# Reading a Nanobody Interface, One Mutation at a Time

The surface covered here is mostly helical. Tyr12, Trp13, Val16, Phe20 and Leu24 of the target offer a greasy, aromatic strip. Nearby lie Leu67 and Ala70, then a more mixed patch where Lys74, Val77 and Arg78 bring positive charge beside hydrophobic surface. Leu4, in a loop, sits at the edge.

The target is a hemerythrin-like domain-containing protein from Pontibacterium. The binder is a nanobody, a single antibody domain that makes most of its contacts through three loops, CDR1, CDR2 and CDR3. Residues are numbered sequentially along each chain, not by an antibody scheme.

Target sequence: MASLSDDSLTHYWQQVRDTFAEELYTHFLQEEEGFGAVLEGGLKQRFLSDHVQLRDLLQKTDRASILLFAECLKAHVRFEERELFGWLEQHHSRLLAEAFISHS

Starting binder sequence: QVQLQESGGGLVQAGGSLRLSCAASGSPLFLMDVDWDRQAPGKQRELVATITILGRTNYADSVKGRFTISRDNAKNTVYLQMNSLKPEDTAVYYCNAEPLFRIGGVDRYWGQGTQVTVSS

Predicted complex (target, then binder):
């Protein structure tokens, strides 16, 4: 983001937060209530800690926090695709299917 | 407002190479899925290459193995490396992006396009 000014990035992020923050927090909560109850061990710890970090970073507007939010979000989605959803499909496939239907 | 600016087009002989750039201002491209489309005279616009927020890439069959899409988040820029160019690659190439967060109701941002002409 070296070519995008700090002021422009901060303004962009404030718009994101104003428009989407409540929806994102609700989404994280829904995932925690849906998947969190059935997850175990390291998968559960990673799933919950990622959500805590993402919530914390979303509230900040400095360039470093915004960049870290994007990296953490990217890593979290990869974790879900590569580890979490595979485990859920193997052990709780109906729950996963229901989450995709309601998850948008 | 988000603005996308393409560059790197031009005239090149068949078999040559060009690298197109799509630089963004006003919003971070790392939070967008970015496509390169092209439109030749008299033809419908077609999707050439896609790079997702997660870094996954997809290509039209006609360009697989010859074109590579990539992203440089530090420069807020997406590239299309075009190798082994053919006359049928002649078109206006458009960069466009779908943001993760739709601000102001905008589903997709478009650049102005850059002309690529491949002569035999």
């Amino acid at each position: 983001m070296a070519s995008l000014s700090d002021d422009s990035l901060t303004h962009y992020w404030q718009q994101v937060r104003d428009t989407f923050a409540e929806e994102l927090y609700t989404h994280f909560l829904q995932e925690e209530e849906g998947f969190g109850a059935v997850l175990e061990g390291g998968l559960k710890q990673r799933f919950l800690s990622d959500h805590v970090q993402l919530r914390d970073l979303l509230q900040k507007t400095d360039r470093a926090s915004i960049l870290l939010f994007a990296e953490c979000l990217k890593a979290h989605v990869r974790f879900e695709e590569r580890e979490l959803f595979g485990w859920l499909e193997q052990h709780h496939s109906r729950l996963l299917a229901e989450a995709f239907i309601s998850h948008s | 407002q988000v603005q996308l600016q393409e560059s790197g087009g031009g005239l090149v002989q068949a078999g040559g190479s060009l690298r197109l750039s799509c630089a963004a201002s006003g919003s971070p491209l790392f939070l967008m899925d970015v496509d390169w489309d092209r439109q030749a005279p008299g033809k419908q616009r077609e999707l050439v290459a896609t790079i997702t927020i997660l870094g996954r890439t997809n290509y039209a069959d006609s360009v697989k193995g010859r074109f590579t899409i990539s992203r440089d988040n530090a420069k807020n820029t997406v590239y299309l490396q075009m190798n082994s160019l053919k006359p049928e690659d002649t078109a206006v190439y458009y960069c466009n992006a779908e943001p993760l967060f739709r601000i102001g109701g905008v589903d997709r941002y478009w650049g102005q396009g850059t002309q690529v002409t491949v002569s035999s």

In the starting design, the binder's CDR1 places Ser27, Pro28, Phe30 and Leu31 along Tyr12 and its neighbors. Leu54 in CDR2 meets Lys74 and Val77, and its backbone hydrogen-bonds to Arg78. In CDR3, Phe101 and Ile103 cover the strip around Val16 and Phe20.

Structures and outcomes alike are computed: each verdict comes from a structure prediction model's view of the interface, and no experiment has tested it. Each design below is compared with the incumbent, the best design so far.

## Leu31Phe and Phe101Trp

Leu31Phe and Phe101Trp, and their consequence for complex formation with the target: a large predicted loss. The incumbent stays. Its Leu31 rests on the target's Tyr12 and Trp13, while Phe101 reaches Trp13, Val16, Phe20 and Leu24. The model cannot place the variant with confidence, so its new contacts are unknown. Both mutations add bulk, which this surface may not accommodate, but the pair cannot say which one matters more.

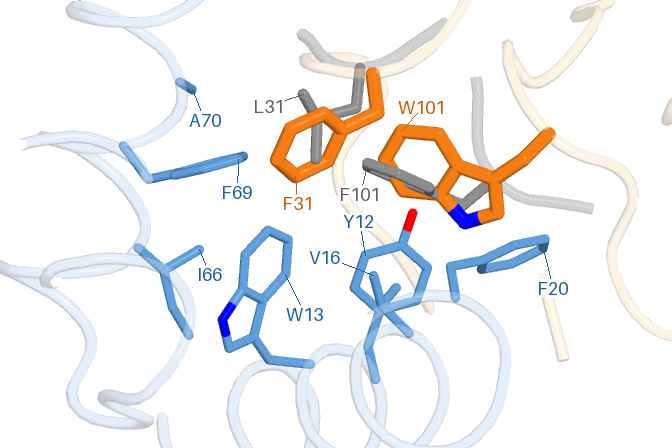
Leu31Phe and Phe101Trp laid onto the earlier design's pose, with old side chains gray, new ones orange and target residues including Tyr12, Trp13, Val16 and Phe20 blue. Each close-up shows one of several predicted models, with close polar atoms joined by dashes; the text goes by what most predictions agree on, which may be fewer bonds.

## Leu54Trp

By the model's reckoning, the Leu54Trp variant is a much weaker binder than the incumbent, which is kept. Leu54, in CDR2, lies against the target's Lys74 and Val77 and hydrogen-bonds through its backbone to Arg78. With tryptophan there, no trustworthy arrangement emerges. Since this is a single mutation, the predicted loss belongs to it; the much larger side chain is probably too big for the space leucine fills.

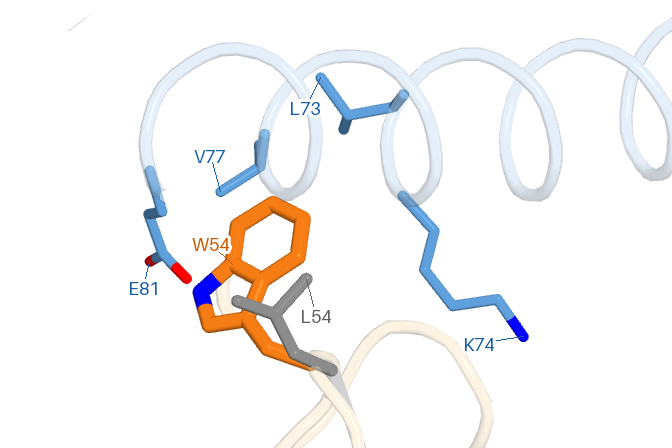
Leu54Trp laid onto the earlier design's pose, with target residues Leu73, Lys74, Val77 and Glu81.

## Leu31Phe and Phe101Ile

The binder is altered by Leu31Phe and Phe101Ile. Its predicted grip on the target is thereby greatly loosened, and the incumbent remains. The same two positions are involved as in the first design, but residue 101 now becomes smaller and loses its aromatic ring. The contacts with Trp13, Val16, Phe20 and Leu24 can no longer be modelled reliably. Losing the ring may hurt on so aromatic a surface, though Leu31Phe shares the blame.

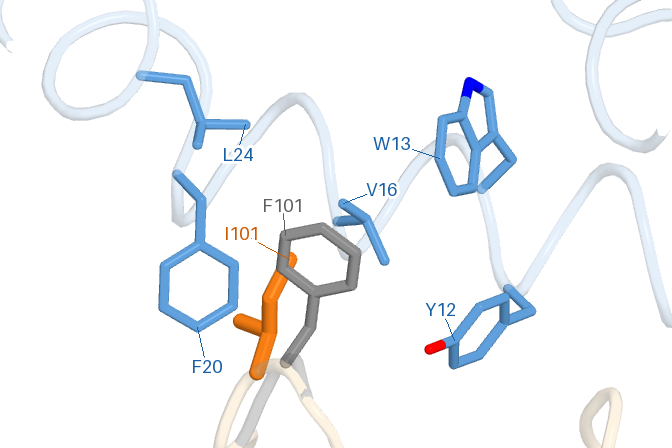
Leu31Phe and Phe101Ile laid onto the earlier design's pose, with target residues Tyr12, Trp13, Val16, Phe20 and Leu24.

## Gly26Leu

Swapped into the incumbent, Gly26Leu boosts predicted binding to the target, and the variant becomes the new incumbent. Gly26, at the start of CDR1, only grazes the target's Leu4 and Tyr12. Leu26 touches them just as lightly and adds a slight contact with Ser8. The added hydrophobic surface may help near Leu4 and Tyr12, but such faint contacts do not fully explain the gain.

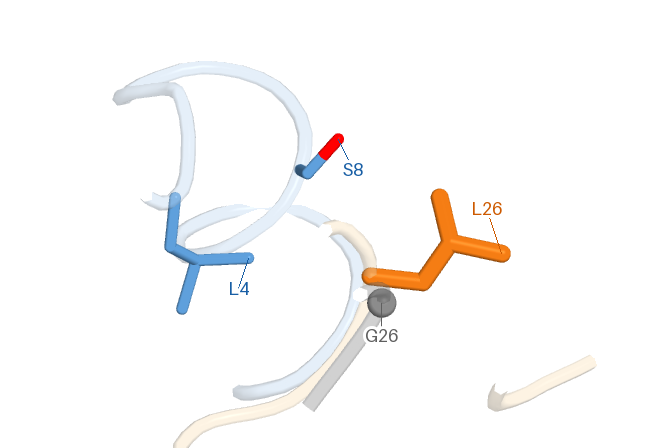
Gly26Leu with target residues Leu4 and Ser8.

## Pro28Gly and Phe30Met

Pro28Gly and Phe30Met, and their consequence for complex formation with the target: a large predicted loss. Neither is carried forward. In the incumbent, CDR1 residue Pro28 sits against the target's Leu4, Leu9 and Tyr12, and Phe30 covers Ile66, Leu67 and Ala70. The variant yields no dependable pose. Glycine has no side chain to replace proline's contacts, which may contribute, but the two effects cannot be separated.

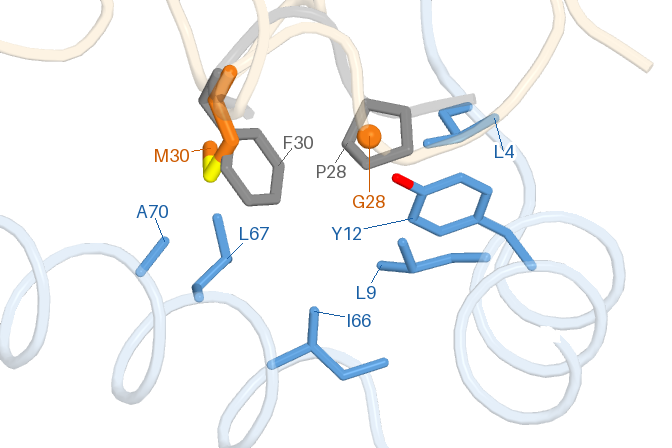
Pro28Gly and Phe30Met laid onto the earlier design's pose, with target residues Leu4, Leu9, Tyr12, Ile66, Leu67 and Ala70.

## Leu54Ile and Ile103Leu

By the model's reckoning, the Leu54Ile and Ile103Leu variant is a stronger binder than the incumbent. It takes over, with both mutations carried forward. In CDR2, Ile54 keeps the contacts with the target's Lys74 and Val77 but loses the backbone hydrogen bond to Arg78. In CDR3, Leu103 keeps Gln15, Val16 and Phe20 and adds Tyr12. Elsewhere, the binder's Asn73 gains a hydrogen bond to Glu71. The extra hydrophobic contact at Tyr12 is a plausible source of the gain, though the pair must share the credit.

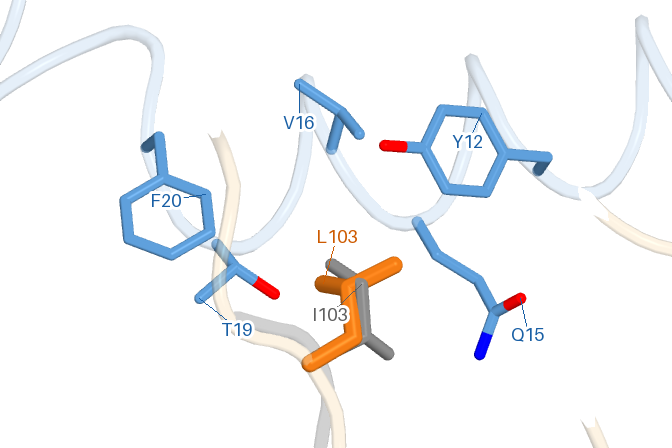
Ile103Leu with target residues Tyr12, Gln15, Val16, Thr19 and Phe20.

## Phe30Leu and Leu31Val

The binder is altered by Phe30Leu and Leu31Val. Its predicted grip on the target is thereby greatly loosened, so the incumbent stands. Phe30 had covered the target's Leu9, Ile66, Leu67 and Ala70, with Leu31 beside it on Trp13 and Ala70. No confident replacement for these contacts can be read. Both new side chains are hydrophobic but smaller, so lost coverage is a reasonable suspicion.

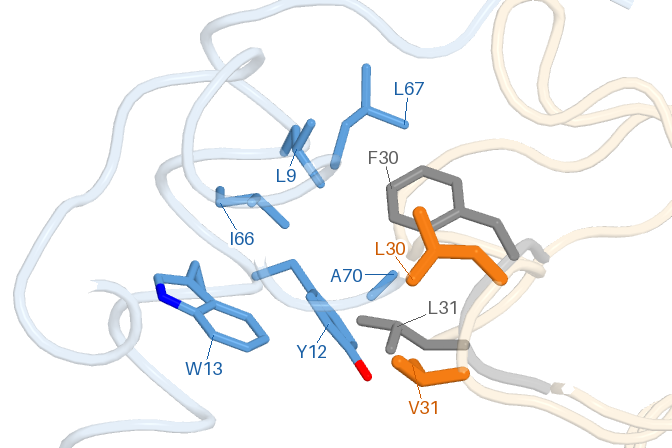
Phe30Leu and Leu31Val laid onto the earlier design's pose, with target residues Leu9, Tyr12, Trp13, Ile66, Leu67 and Ala70.

## Ser27Glu and Gly55Glu

Swapped into the incumbent, Ser27Glu and Gly55Glu boost predicted binding to the target. Both are carried forward in a new incumbent. Glu27 in CDR1 still rests on Tyr12, as Ser27 did. The clearer change is in CDR2: Gly55 had no steady contact, whereas Glu55 forms a salt bridge with the target's Lys74. It also comes near Glu71, a like charge, and Asn73 loses its hydrogen bond there. Leu31 regains Tyr12, and Lys75's backbone hydrogen-bonds to Ser3. The opposite-charge pairing with Lys74 probably helps, although neither mutation was tested alone.

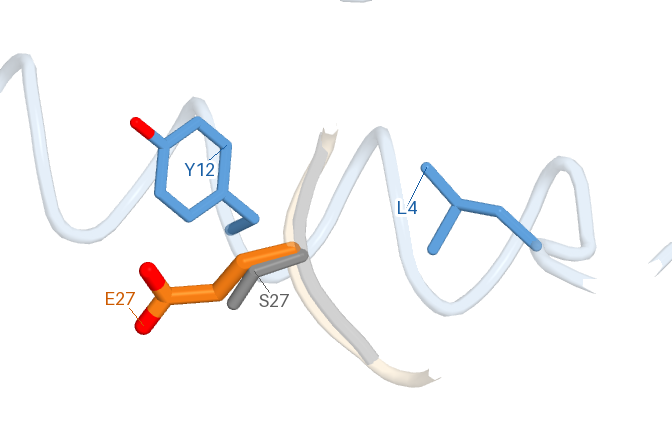
Ser27Glu with target residues Leu4 and Tyr12.

## Pro28Ala and Phe101Gln

Pro28Ala and Phe101Gln, and their consequence for complex formation with the target: a large predicted loss. The incumbent is retained. Pro28 had touched the target's Leu4, Leu9 and Tyr12; Phe101 had spanned Trp13, Val16, Phe20 and Leu24. The model settles on no clear pose for the variant. A polar glutamine seems a poor match for that hydrophobic strip, but Pro28Ala may also contribute.

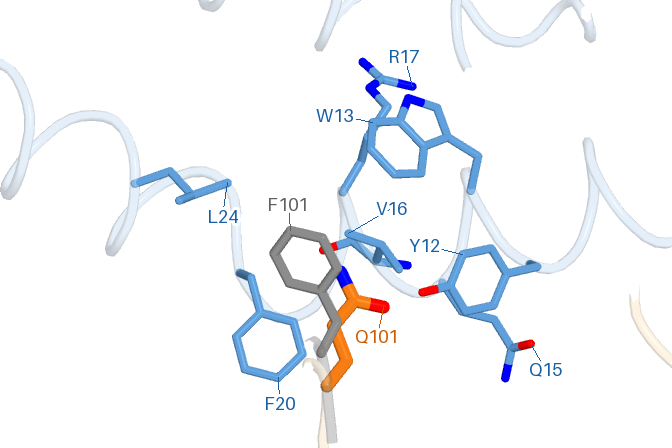
Pro28Ala and Phe101Gln, with Phe101Gln shown laid onto the earlier design's pose beside target residues Tyr12, Trp13, Val16, Phe20 and Leu24.

## Leu31Ile

By the model's reckoning, the Leu31Ile variant is a much weaker binder than the incumbent, which survives unchanged. This time the contacts can be read. Ile31 still meets the target's Tyr12 and Trp13 but loses Ala70. Lys75's backbone hydrogen bond to Ser3 disappears, as does Phe101's contact with Leu24. Leucine and isoleucine are equal in size and greasiness, so the position appears sensitive to side-chain shape. These modest losses do not fully account for so large a drop.

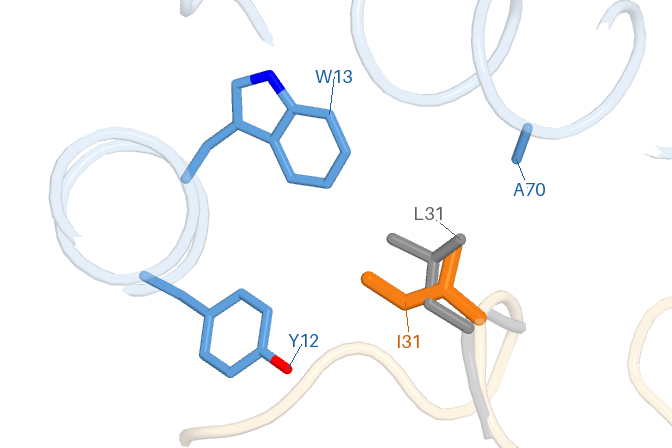
Leu31Ile with target residues Tyr12, Trp13 and Ala70.

## Phe101Leu and Leu103Val

The binder is altered by Phe101Leu and Leu103Val. Its predicted grip on the target is thereby greatly loosened, and neither mutation is kept. Both residues lie in CDR3: Phe101 on Trp13, Val16, Phe20 and Leu24, and Leu103 on Tyr12, Gln15, Val16 and Phe20. No reliable pose follows. Both positions stay hydrophobic but shrink, which may leave the strip less well covered.

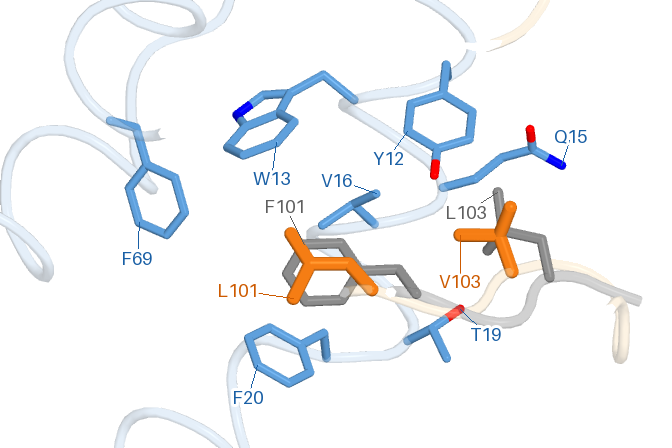
Phe101Leu and Leu103Val with target residues Tyr12, Trp13, Gln15, Val16, Thr19, Phe20 and Phe69.

## Leu31Ile and Leu100Asp

Swapped into the incumbent, Leu31Ile and Leu100Asp greatly impair predicted binding to the target. The incumbent is unchanged. Leu31 contacts Tyr12, Trp13 and Ala70, while Leu100 in CDR3 only brushes the target's Leu73. The variant's contacts cannot be assigned confidently. Leu31Ile alone already brought a large predicted loss, so the effect of placing a charge at position 100 remains open.

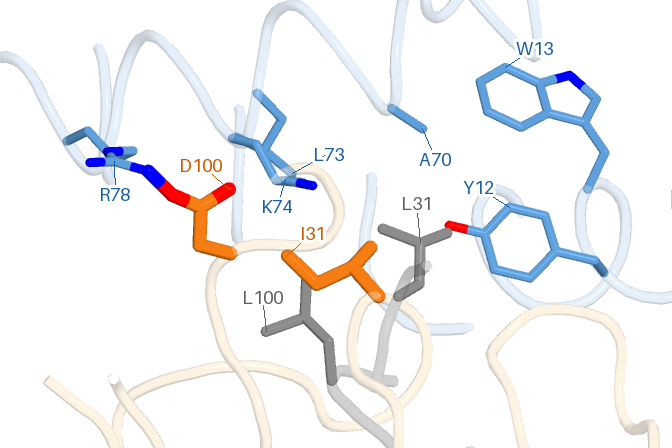
Leu31Ile and Leu100Asp with target residues Tyr12, Trp13, Ala70, Leu73, Lys74 and Arg78.

## Phe30Ala and Ile53Tyr

Phe30Ala and Ile53Tyr, and their consequence for complex formation with the target: a predicted gain. Both enter the new incumbent. Ala30 gives up Phe30's contacts with Ile66 and Leu67 and merely grazes Ala70. In CDR2, Ile53 had scarcely met Lys74, but Tyr53 lies against the target's Leu73. Phe101 also gains Phe69, while Leu103 loses Phe20 and Glu55 is no longer crowded by Glu71. Tyr53's larger hydrophobic surface may outweigh what Ala30 gives up, but the pair leaves this unproven.

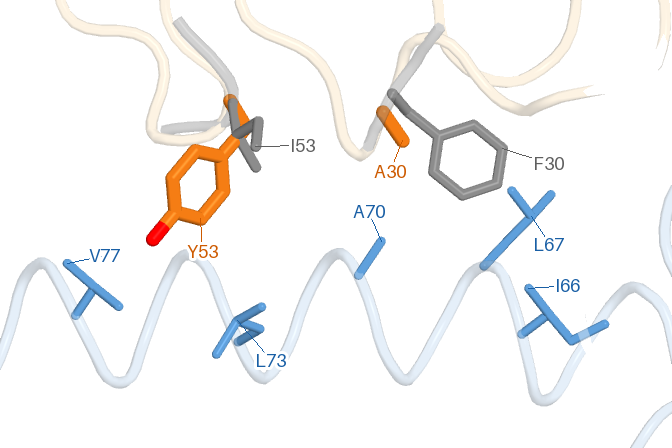
Phe30Ala and Ile53Tyr with target residues Ile66, Leu67, Ala70, Leu73 and Val77.

## Phe101Ser

By the model's reckoning, the Phe101Ser variant is a much weaker binder than the incumbent, which holds its place. Phe101 now touches Trp13, Val16, Phe20, Leu24 and Phe69 of the target; with serine, no confident pose remains. Here the mutation stands alone, so the predicted loss is its own. Serine is small and polar, and so poorly suited to replace a large aromatic side chain on a greasy surface.

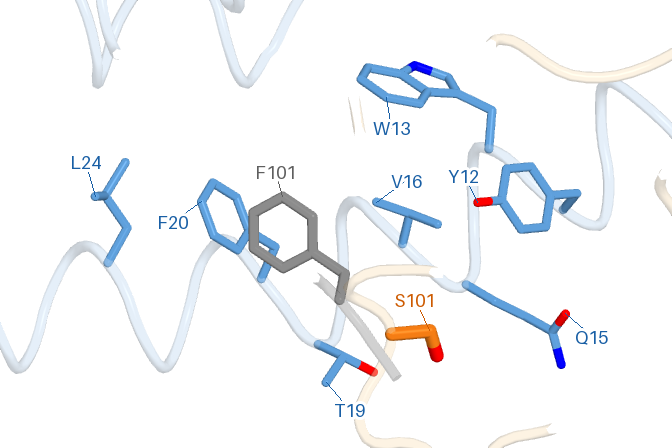
Phe101Ser with target residues Tyr12, Trp13, Gln15, Val16, Thr19, Phe20 and Leu24.

## Tyr53Leu and Glu55Gly

The binder is altered by Tyr53Leu and Glu55Gly. Its predicted grip on the target is thereby loosened, plainly but not drastically, and the incumbent stays. Leu53 loses the contact with Leu73 and only skims Lys74. Gly55 has no side chain to keep the salt bridge with Lys74. Losing that charge pairing is a likely factor, although the change at position 53 came with it.

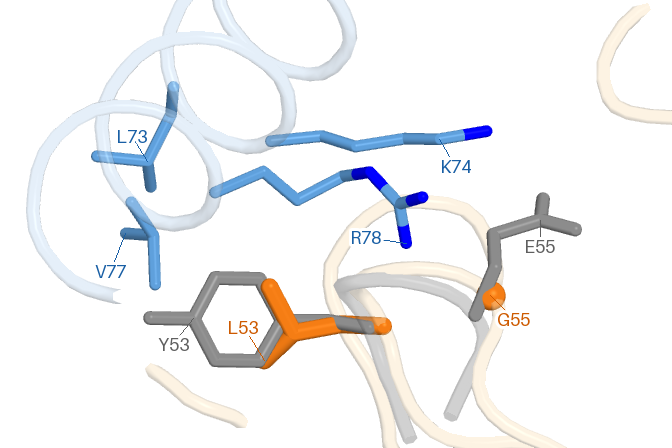
Tyr53Leu and Glu55Gly with target residues Leu73, Lys74, Val77 and Arg78.

## Leu31Val and Tyr53Asn

Swapped into the incumbent, Leu31Val and Tyr53Asn greatly impair predicted binding to the target. Neither is adopted. Leu31 had met Trp13 and Ala70, and Tyr53 had met Leu73, but the variant has no dependable pose. Valine is smaller than leucine, and asparagine is polar where tyrosine offered a ring to a hydrophobic neighbor. Either could be responsible.

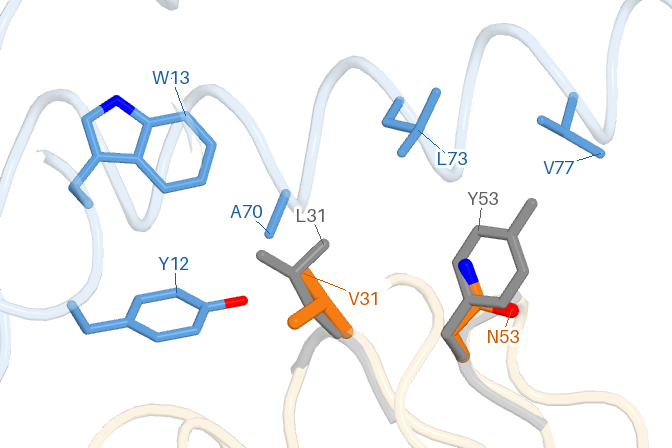
Leu31Val and Tyr53Asn laid onto the earlier design's pose, with target residues Tyr12, Trp13, Ala70, Leu73 and Val77.

## Leu26Ile and Phe101Met

Leu26Ile and Phe101Met, and their consequence for complex formation with the target: a large predicted loss. The incumbent remains. Ile26 settles on Ser8 but no longer grazes Ser3, Leu4 or Tyr12. Met101 keeps Trp13, Val16 and Phe20 yet loses Leu24 and Phe69. Methionine is hydrophobic but not aromatic, which may matter here; the share due to Leu26Ile is unknown.

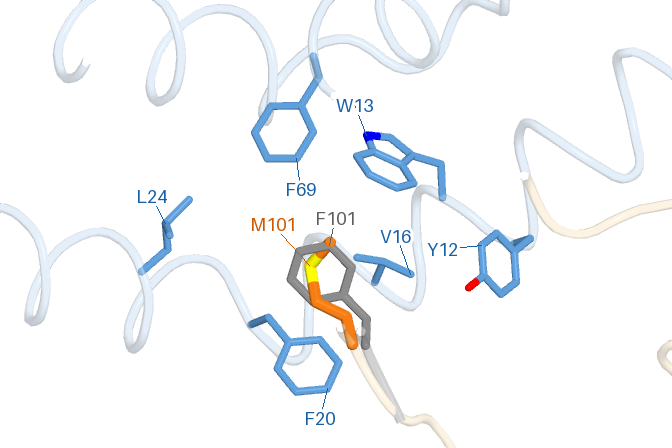
Phe101Met with target residues Tyr12, Trp13, Val16, Phe20, Leu24 and Phe69.

## Tyr53Phe

By the model's reckoning, the Tyr53Phe variant is about as good a binder as the incumbent, which is therefore kept. Phe53 retains the contact with the target's Leu73 and adds Val77. The two side chains differ only by a hydroxyl group, so that group appears to matter little here.

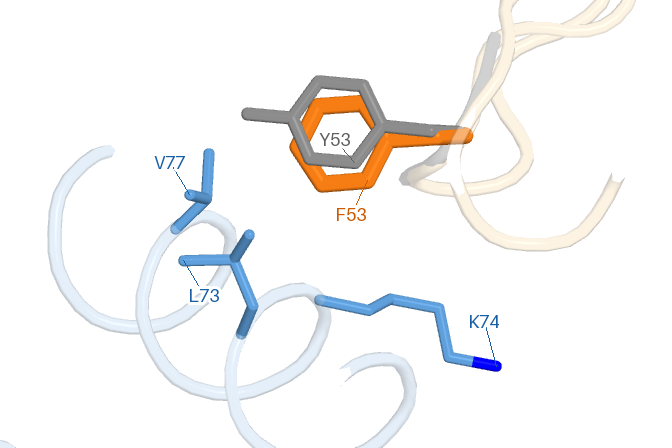
Tyr53Phe with target residues Leu73, Lys74 and Val77.

## The Overall Best Design

The last incumbent is the overall best, with a large predicted improvement over the start. It carries Gly26Leu, Ser27Glu, Phe30Ala, Ile53Tyr, Leu54Ile, Gly55Glu and Ile103Leu.

Final binder sequence: QVQLQESGGGLVQAGGSLRLSCAASLEPLALMDVDWDRQAPGKQRELVATITYIERTNYADSVKGRFTISRDNAKNTVYLQMNSLKPEDTAVYYCNAEPLFRLGGVDRYWGQGTQVTVSS

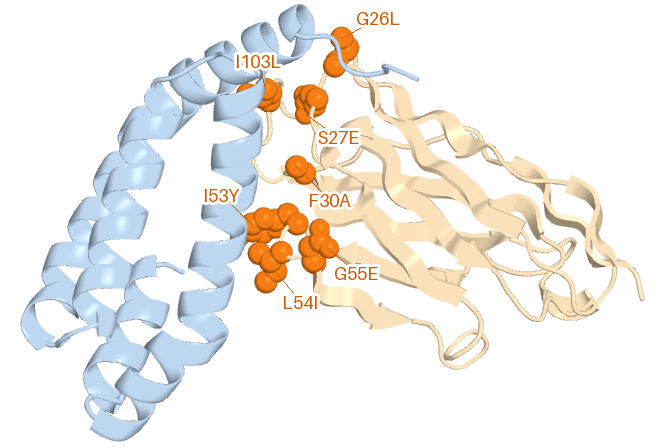
The whole final complex, with the target pale blue, the binder pale orange and the side chains that differ from the start shown as orange spheres.

## What This Target Wants from a Binder

The predictions favor an aromatic anchor at position 101, set against Trp13, Val16, Phe20, Leu24 and Phe69. Phenylalanine is the only residue that holds up there. Serine fails alone; tryptophan, isoleucine, glutamine, leucine and methionine fail in company with other mutations.

Position 31 favors leucine, facing Trp13 and Ala70. Isoleucine fails alone, while phenylalanine and valine appear only in losing pairs. At 103, leucine belongs to a winning pair and valine to a losing one, so a hydrophobic side chain of leucine's size is a sensible but unproven choice.

In CDR2, position 53 accepts tyrosine or phenylalanine against Leu73. Position 54 suits isoleucine or leucine beside Lys74 and Val77, but not tryptophan. Glutamate at 55 can pair with Lys74, and the predictions lean toward keeping it, though its effect was never isolated.

At the edge of CDR1, leucine at 26 is favored over glycine. Proline at 28 is best left alone for now, since glycine and alanine were tried only in losing pairs. Position 30 is ambiguous: alanine joined a winning pair, methionine and leucine losing ones.

Above all, the predictions advise against polar replacements at the Phe101 anchor, against extra bulk at position 54, and against treating similar hydrophobic residues as interchangeable at position 31.